# Nanobody variants against a DJ-1/PfpI domain-containing protein

The target is a DJ-1/PfpI domain-containing protein from Sphaerotilaceae.

Target sequence: MNTPTRTVHLYLFEGFADWEAAYAVAGINTPEFQKTPGDWQVKTVAAAGANLTRSMGGLSVMPDIRLSTLFPDDSELLILPGGAGWDKGEHMEAAKKAQEFLDAGKRVAAICGATAGLARLGVLDDRQHTSNALSYLKGVEEYAGSDRYVDEPVVSDRGLLTAGGMSALDFARAIFETLDIYEPDTLEAWYQLNKTGKSAYFAKMAQAAEGR

Starting nanobody, numbered sequentially: EVQLVESGGGVVQPGGSLRLSCAASGFDLEYFSMYWYRQAAGIERELIASILIWGAINYVDSVKGRFTISRDNSENTMYLQMNSLRAEDTGLYYCAKIYRLLVILFPDLIEEYGVWGQGTLVTVSS

Predicted complex (target, then binder):
């Protein structure tokens, strides 16, 4: 069994929003439509490490590694899902890790409440970004990025992807595109299939993956 | 170019054994779900065995205990060991690379979008 050479890291914490990164995780870990099957994996990371973590939906997940052992050179992308703790000012170690990634020229993807965590560190102030709503981020006292807010499902700027909590599918599409995991036509068909459920898009996806 | 080539078919007496091979090229078979089908004259192809991406193996009831699917990732080859062969096992045997989502969600599209070999003939007769 070959070890994947390219790793995406998903931050886990008590109460994380299970659905927000689920499309991304599934598409990264499932090789059969990817450009280079077998290259990619997702590993999970939590501040406490080996403690069982319960999602908002009640799923129990054992993290793979402790956040303090994660370094930018080990990773292609750090994903920060939402959850209520961000609103309480929790998870600042993860927000600082994300800043470290961006400073090192690596990628970060933050969705929903995780954008508030980044806002507290000023990460959004000089980057184009989005969130649940502009008013949500304005509730963060430290936030000074209103001039850079873009009201779209997902926004990308110099290694940072941000998304609102209702945009999990768009979030995954943007992640796959940024990491170049799928051929463009395969990815568009994948998006439409998952958005609509129509079998014609499966046909397009299979043809794009086979006949490039 | 993605290709599958079956071999190992032949004529055998009832109760005999054959080992079929499916050599894959153009992709690493380790990262895909792989399938054996058979087709008797005048009948549609029938799924008989599968080995899924993560190693789960399934058989149709009619071959359980008699057939064994396996793969050798270093040779990029899948196998079907067929023991205790019966007359009703006669047919053309195909290996296939079929996306798992296709099998689960859109089974009517399997023939069109699956990748199939040419088949290898197994004849069980006295």

All structures and outcomes here are computed predictions, not binding measurements.

## Round 1: Y99H+L102V+Y113E

With Y99H+L102V+Y113E, the binder ends up with far worse predicted binding than the start. All three positions lie in CDR3. Binder Y99 rests against target E32, F33, F202 and A206 and hydrogen-bonds to E210, while binder L102 and Y113 cover target F202 and A203. The variant cannot be placed reliably, but smaller or charged side chains probably cover this largely nonpolar patch poorly.

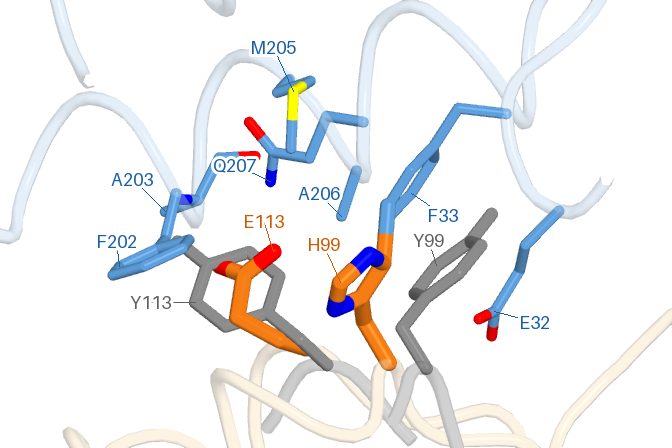
Y99H and Y113E near target E32, F202 and A203, with old side chains gray, new ones orange and target residues blue. Each close-up shows one of several predicted models, with close polar atoms joined by dashes; a bond that most other predictions lack is treated as absent in the text.

## Round 2: E30D+Y31E+V115D

The E30D+Y31E+V115D variant is predicted to bind less tightly than the start. In CDR1, E30 originally touches target M1, and Y31 hydrogen-bonds to target N2 and lies against P31, P37 and G38. Binder V115 only grazes target E210. The new contacts are uncertain, though losing the ring or bringing an acid near target E210 could explain the decline.

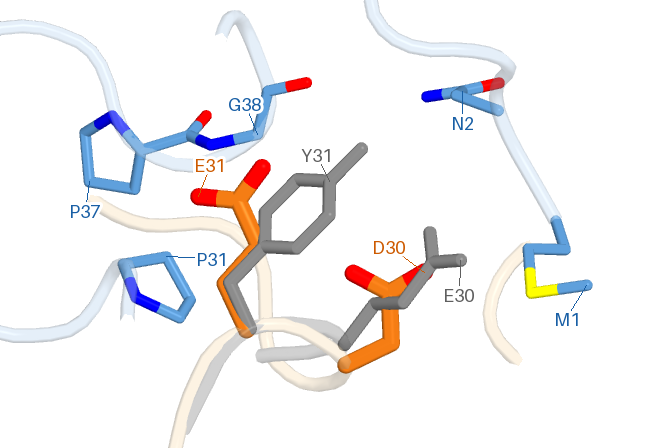
Y31E and E30D overlaid on the earlier pose, beside target M1, N2, P31 and P37.

## Round 3: Y99R+R100K+Y113S

The expected effect of Y99R+R100K+Y113S is much weaker binding, so the start remains the best design so far. Binder R100 has a backbone hydrogen bond with target E32, which lysine could in principle keep. No dependable pose emerges, but the loss of the contacting rings at binder 99 and 113 seems the likelier cause.

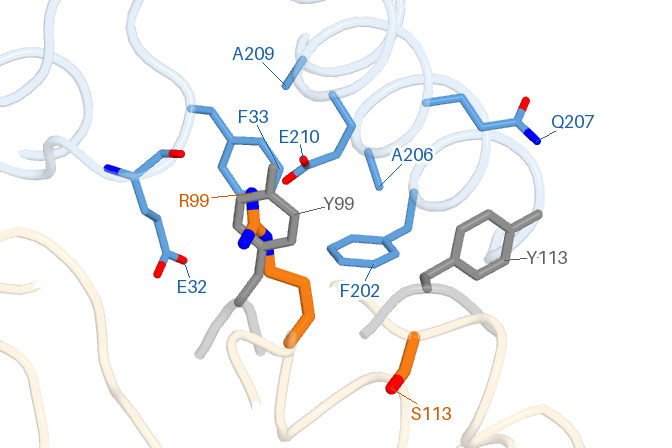
Y99R and Y113S overlaid on the earlier pose, near target E32, F202 and E210.

## Round 4: I53Y+W54G+V103L+G114A

As for I53Y+W54G+V103L+G114A, the binder ends up with better predicted binding, and all four edits carry forward. In CDR2, I53 only brushes target E32, whereas Y53 settles against target P31. Aromatic rings often stack well on proline. The other edited positions make no lasting target contact before or after, so I53Y is a plausible contributor, although it is not tested alone.

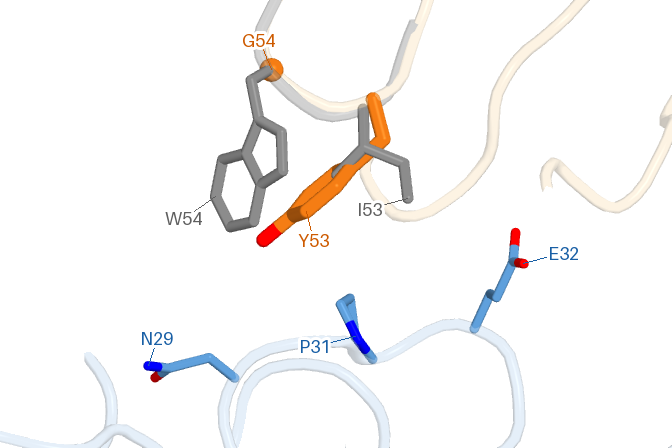
I53Y and W54G with target N29, P31 and E32.

## Round 5: Y99N+L102W+Y113T

The Y99N+L102W+Y113T variant is expected to bind far less tightly than the best design so far. Its placement is unresolved. Asparagine probably cannot span target E32 to E210 as binder Y99 does, tryptophan may crowd target F202, and threonine offers target A203 less surface.

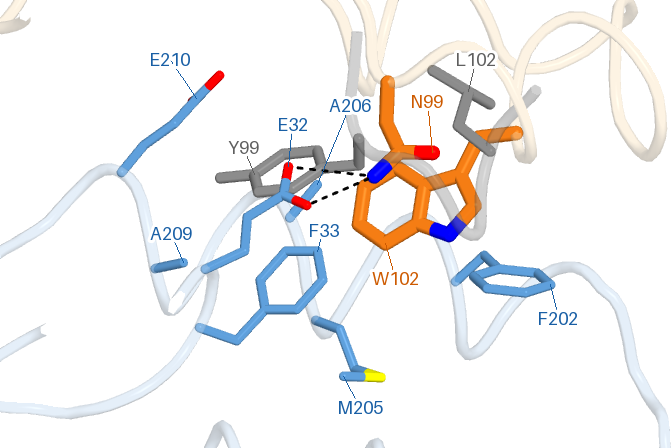
Y99N and L102W near target F33, F202 and E210.

## Round 6: Y53I+A56I+F106L+E111D

The predicted effect of Y53I+A56I+F106L+E111D is that binding gets much weaker. Beforehand, binder Y53 meets target P31, and F106 in CDR3 sits against target L193, S199 and F202. Binder A56 and E111 have no stable target contacts. Removing both rings may be what hurts, though there is no trustworthy pose to confirm it.

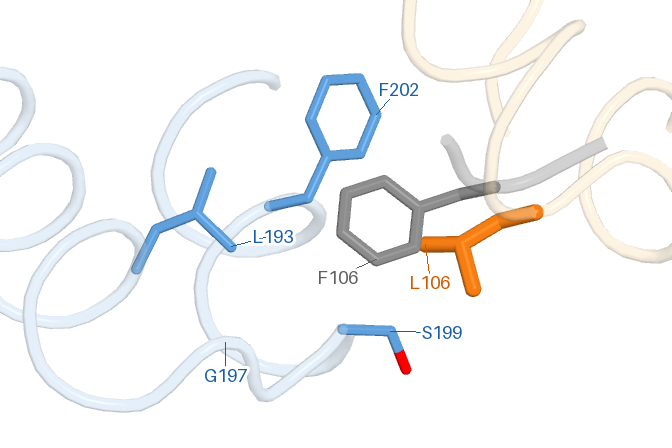
F106L overlaid on the earlier pose, beside target L193, G197, S199 and F202.

## Round 7: Y99M+R100N+L109Q

With Y99M+R100N+L109Q, modelled binding ends up far worse, and the binder's position is uncertain. Binder R100 bonds to target E32 through the backbone, and L109 only skims target S199. Suspicion therefore falls on methionine at 99, which is hydrophobic but has no hydroxyl to offer target E210.

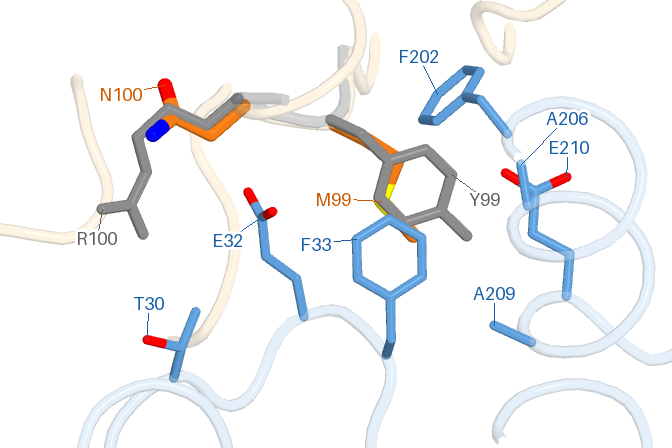
Y99M and R100N near target E32, F202 and E210.

## Round 8: F32I+Y99H+L102Y

The F32I+Y99H+L102Y variant is computed to bind far less tightly than the best design so far. The edits alter CDR1's F32, which leans on target E32, and two CDR3 residues touching target F202. The new contacts cannot be read reliably. Histidine keeps a ring at 99 but may lack tyrosine's reach.

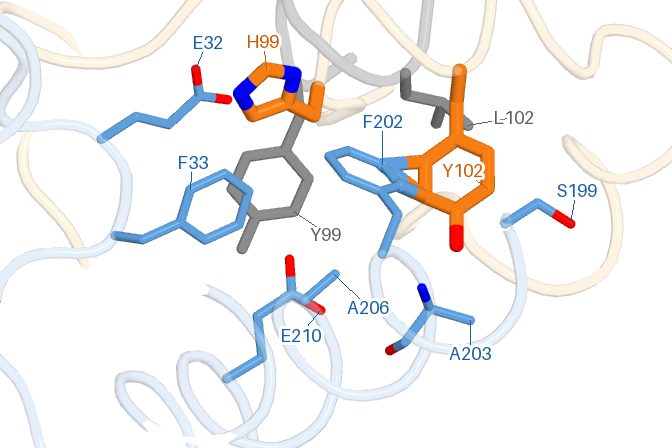
Y99H and L102Y near target F33, F202 and E210.

## Round 9: Y99V+R100H+L101F+F106M

The expected effect of Y99V+R100H+L101F+F106M is much weaker binding. Binder Y99, L101 and F106 all gather around target F202, while binder R100 links to target E32. No clear arrangement is predicted for the variant. The replacements around target F202 are all hydrophobic, which suggests that shape matters as well as nonpolar character.

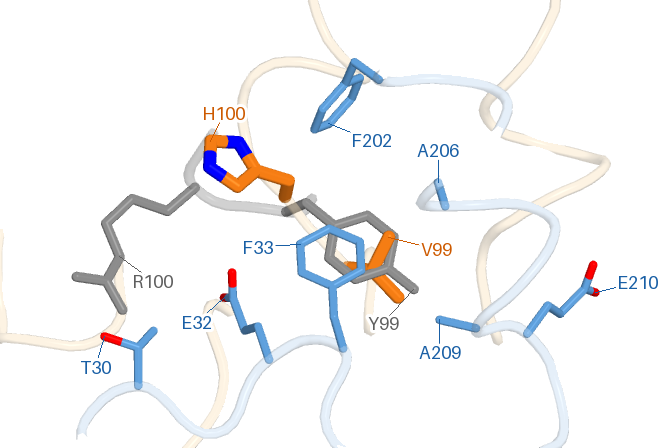
Y99V and R100H near target T30, E32 and F202.

## Round 10: Y31H+K97S+R100Y

As for Y31H+K97S+R100Y, predicted binding ends up far worse. Binder K97 forms a salt bridge with target E210 that serine cannot reproduce. Histidine may also fit target P31 and P37 less well than binder Y31, and a ring at 100 may crowd target E32. Without a reliable pose, these remain inferences.

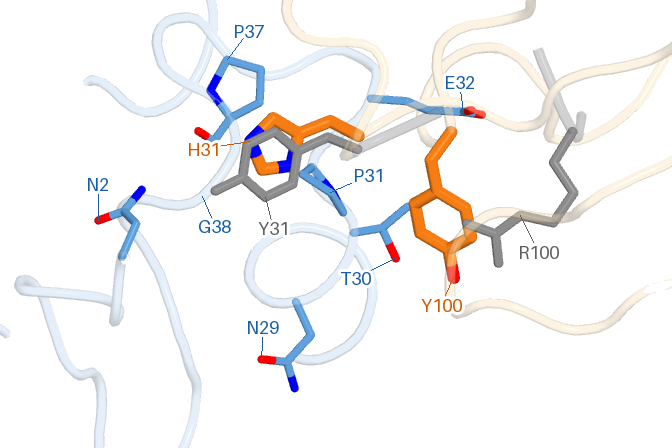
Y31H and R100Y overlaid on the earlier pose, near target P31, E32 and P37.

## Round 11: G54W+R100T

The G54W+R100T variant is predicted to bind more tightly and becomes the best design so far. Binder T100 keeps the backbone hydrogen bond with target E32 and adds a side-chain bond, plausibly because its short reach puts a hydroxyl beside the acid. The restored W54 still makes no lasting target contact, though an indirect contribution is possible.

Elsewhere, binder E30 gains contact with target M1, binder S33 a backbone hydrogen bond with target E32, and binder Y53 a hydrogen bond to target T30.

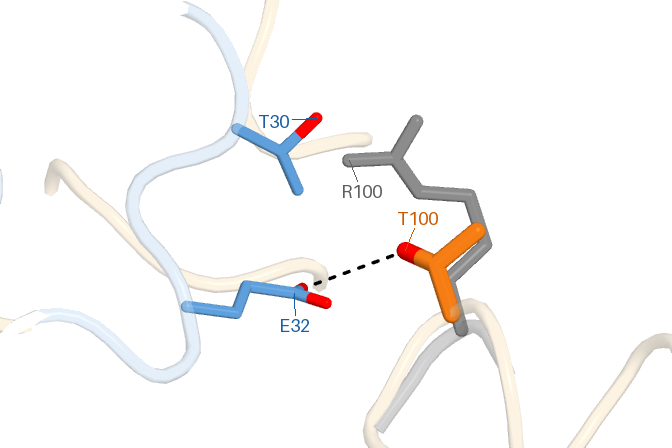
R100T beside target T30 and E32.

## Round 12: L101Y+L102V+F106Y+Y113L

The computed effect of L101Y+L102V+F106Y+Y113L is that binding gets much weaker. Binder Y101 scarcely reaches target F202, although V102 still touches it, and binder Y106 loses target L193. Position 113 shifts from target F202 and A203 to A206. Binder E112 gains a hydrogen bond to target Q207, while binder E30 leaves target M1. The added hydroxyls may disturb the close nonpolar fit around target F202.

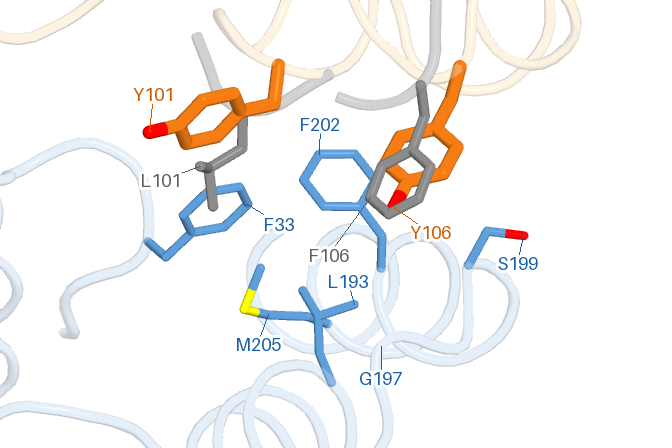
F106Y and L101Y near target F33, L193, S199 and F202.

## Round 13: E30D+S33G+L101I

With E30D+S33G+L101I, predicted binding ends up about as good as before, and the edits are not kept. Binder D30 still touches target M1 but loses hydrogen bonds to the M1 and N2 backbone. Binder G33 retains only the backbone bond with target E32. Binder I101 reaches target F33 as well as F202, while binder Y99 loses target A206. Gains and losses may cancel, or each may matter little.

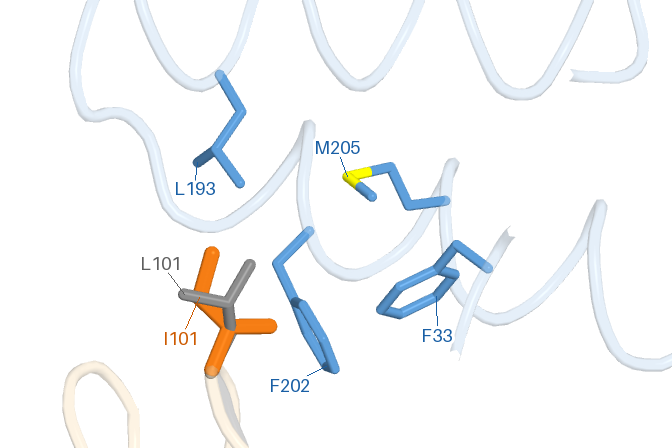
L101I among target F33, L193, F202 and M205.

## Round 14: Y31Q+S33T+Y53T

The Y31Q+S33T+Y53T variant is expected to bind far less tightly than the best design so far. Binder Q31 keeps target P37 but loses P31 and G38. Binder T33 gives up serine's hydrogen bonds with target E32, and T53 no longer holds target T30, P31 or E32. Together, the edits appear to strip away much of the grip on this loop.

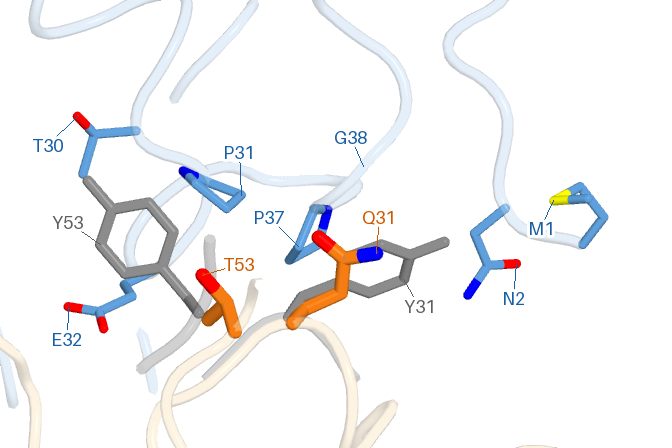
Y31Q and Y53T near target T30, P31, E32 and P37.

## Round 15: F32K+L102R

The predicted effect of F32K+L102R is much weaker binding, with no well-defined pose. Binder F32 and L102 previously rest on target E32 and F202, respectively. Lysine near glutamate looks attractive, but burying charges means shedding their water, a cost that may go unpaid at either site.

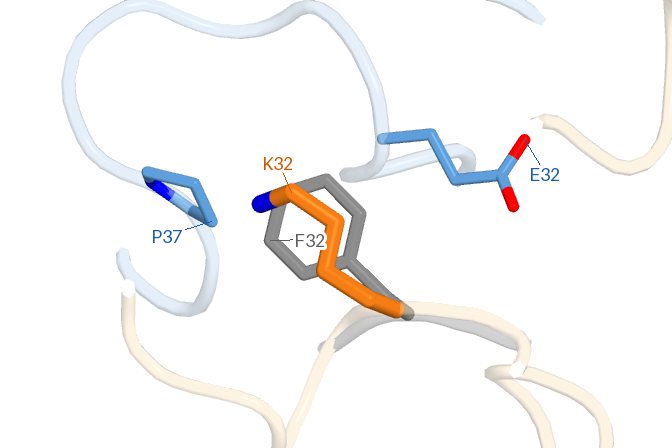
F32K beside target E32 and P37.

## Round 16: F32M+Y113L+A114G

As for F32M+Y113L+A114G, the binder ends up with better predicted binding, and the edits are kept. Binder M32 lies against target E32 as phenylalanine does. Binder L113 keeps target A203 but loses F202, and position 114 has no stable target contact either way. These contacts do not explain the gain. Y113L also appears in round 12, showing that a poor combination can contain an acceptable edit.

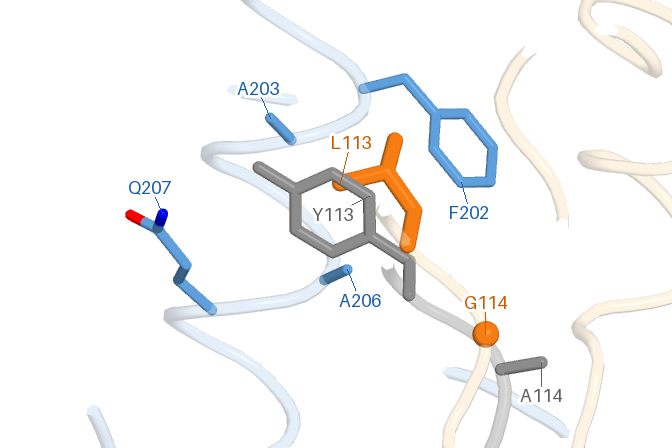
Y113L and A114G near target F202, A203, A206 and Q207.

## The resulting design

The round 16 design is the best overall. It differs from the start by F32M+I53Y+R100T+V103L+Y113L and is predicted to bind far better, with moderate confidence in the modelled interface.

Final sequence: EVQLVESGGGVVQPGGSLRLSCAASGFDLEYMSMYWYRQAAGIERELIASILYWGAINYVDSVKGRFTISRDNSENTMYLQMNSLRAEDTGLYYCAKIYTLLLILFPDLIEELGVWGQGTLVTVSS

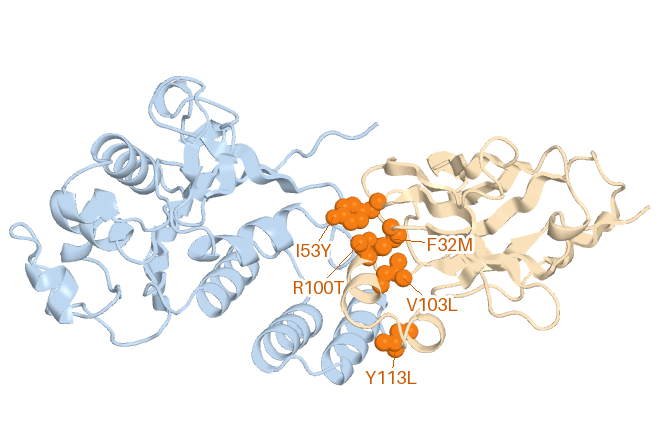
The final complex, with the target pale blue, the binder pale orange and side chains that differ from the start as orange spheres.

## What this target wants from a binder

Because every variant combines edits, preferences at single positions are inferred. On the target's helical surface around F202, the predictions favor a nonpolar CDR3 cluster: leucine or isoleucine at 101, leucine at 102 and phenylalanine at 106, with leucine acceptable at 113. Binder K97 supplies a positive charge for target E210. Binder Y99 links this surface to the target's E32 loop, and every variant replacing it fares far worse.

Along that loop, the predictions favor binder tyrosines at 31 and 53 against target P31. Around target E32, they favor the small hydroxyl-bearing binder residues S33 and T100, with methionine or phenylalanine at binder 32.

They disfavor combinations that remove these tyrosines or the salt bridge, alter binder F106, or put charges or bulky rings in place of the leucines beside target F202.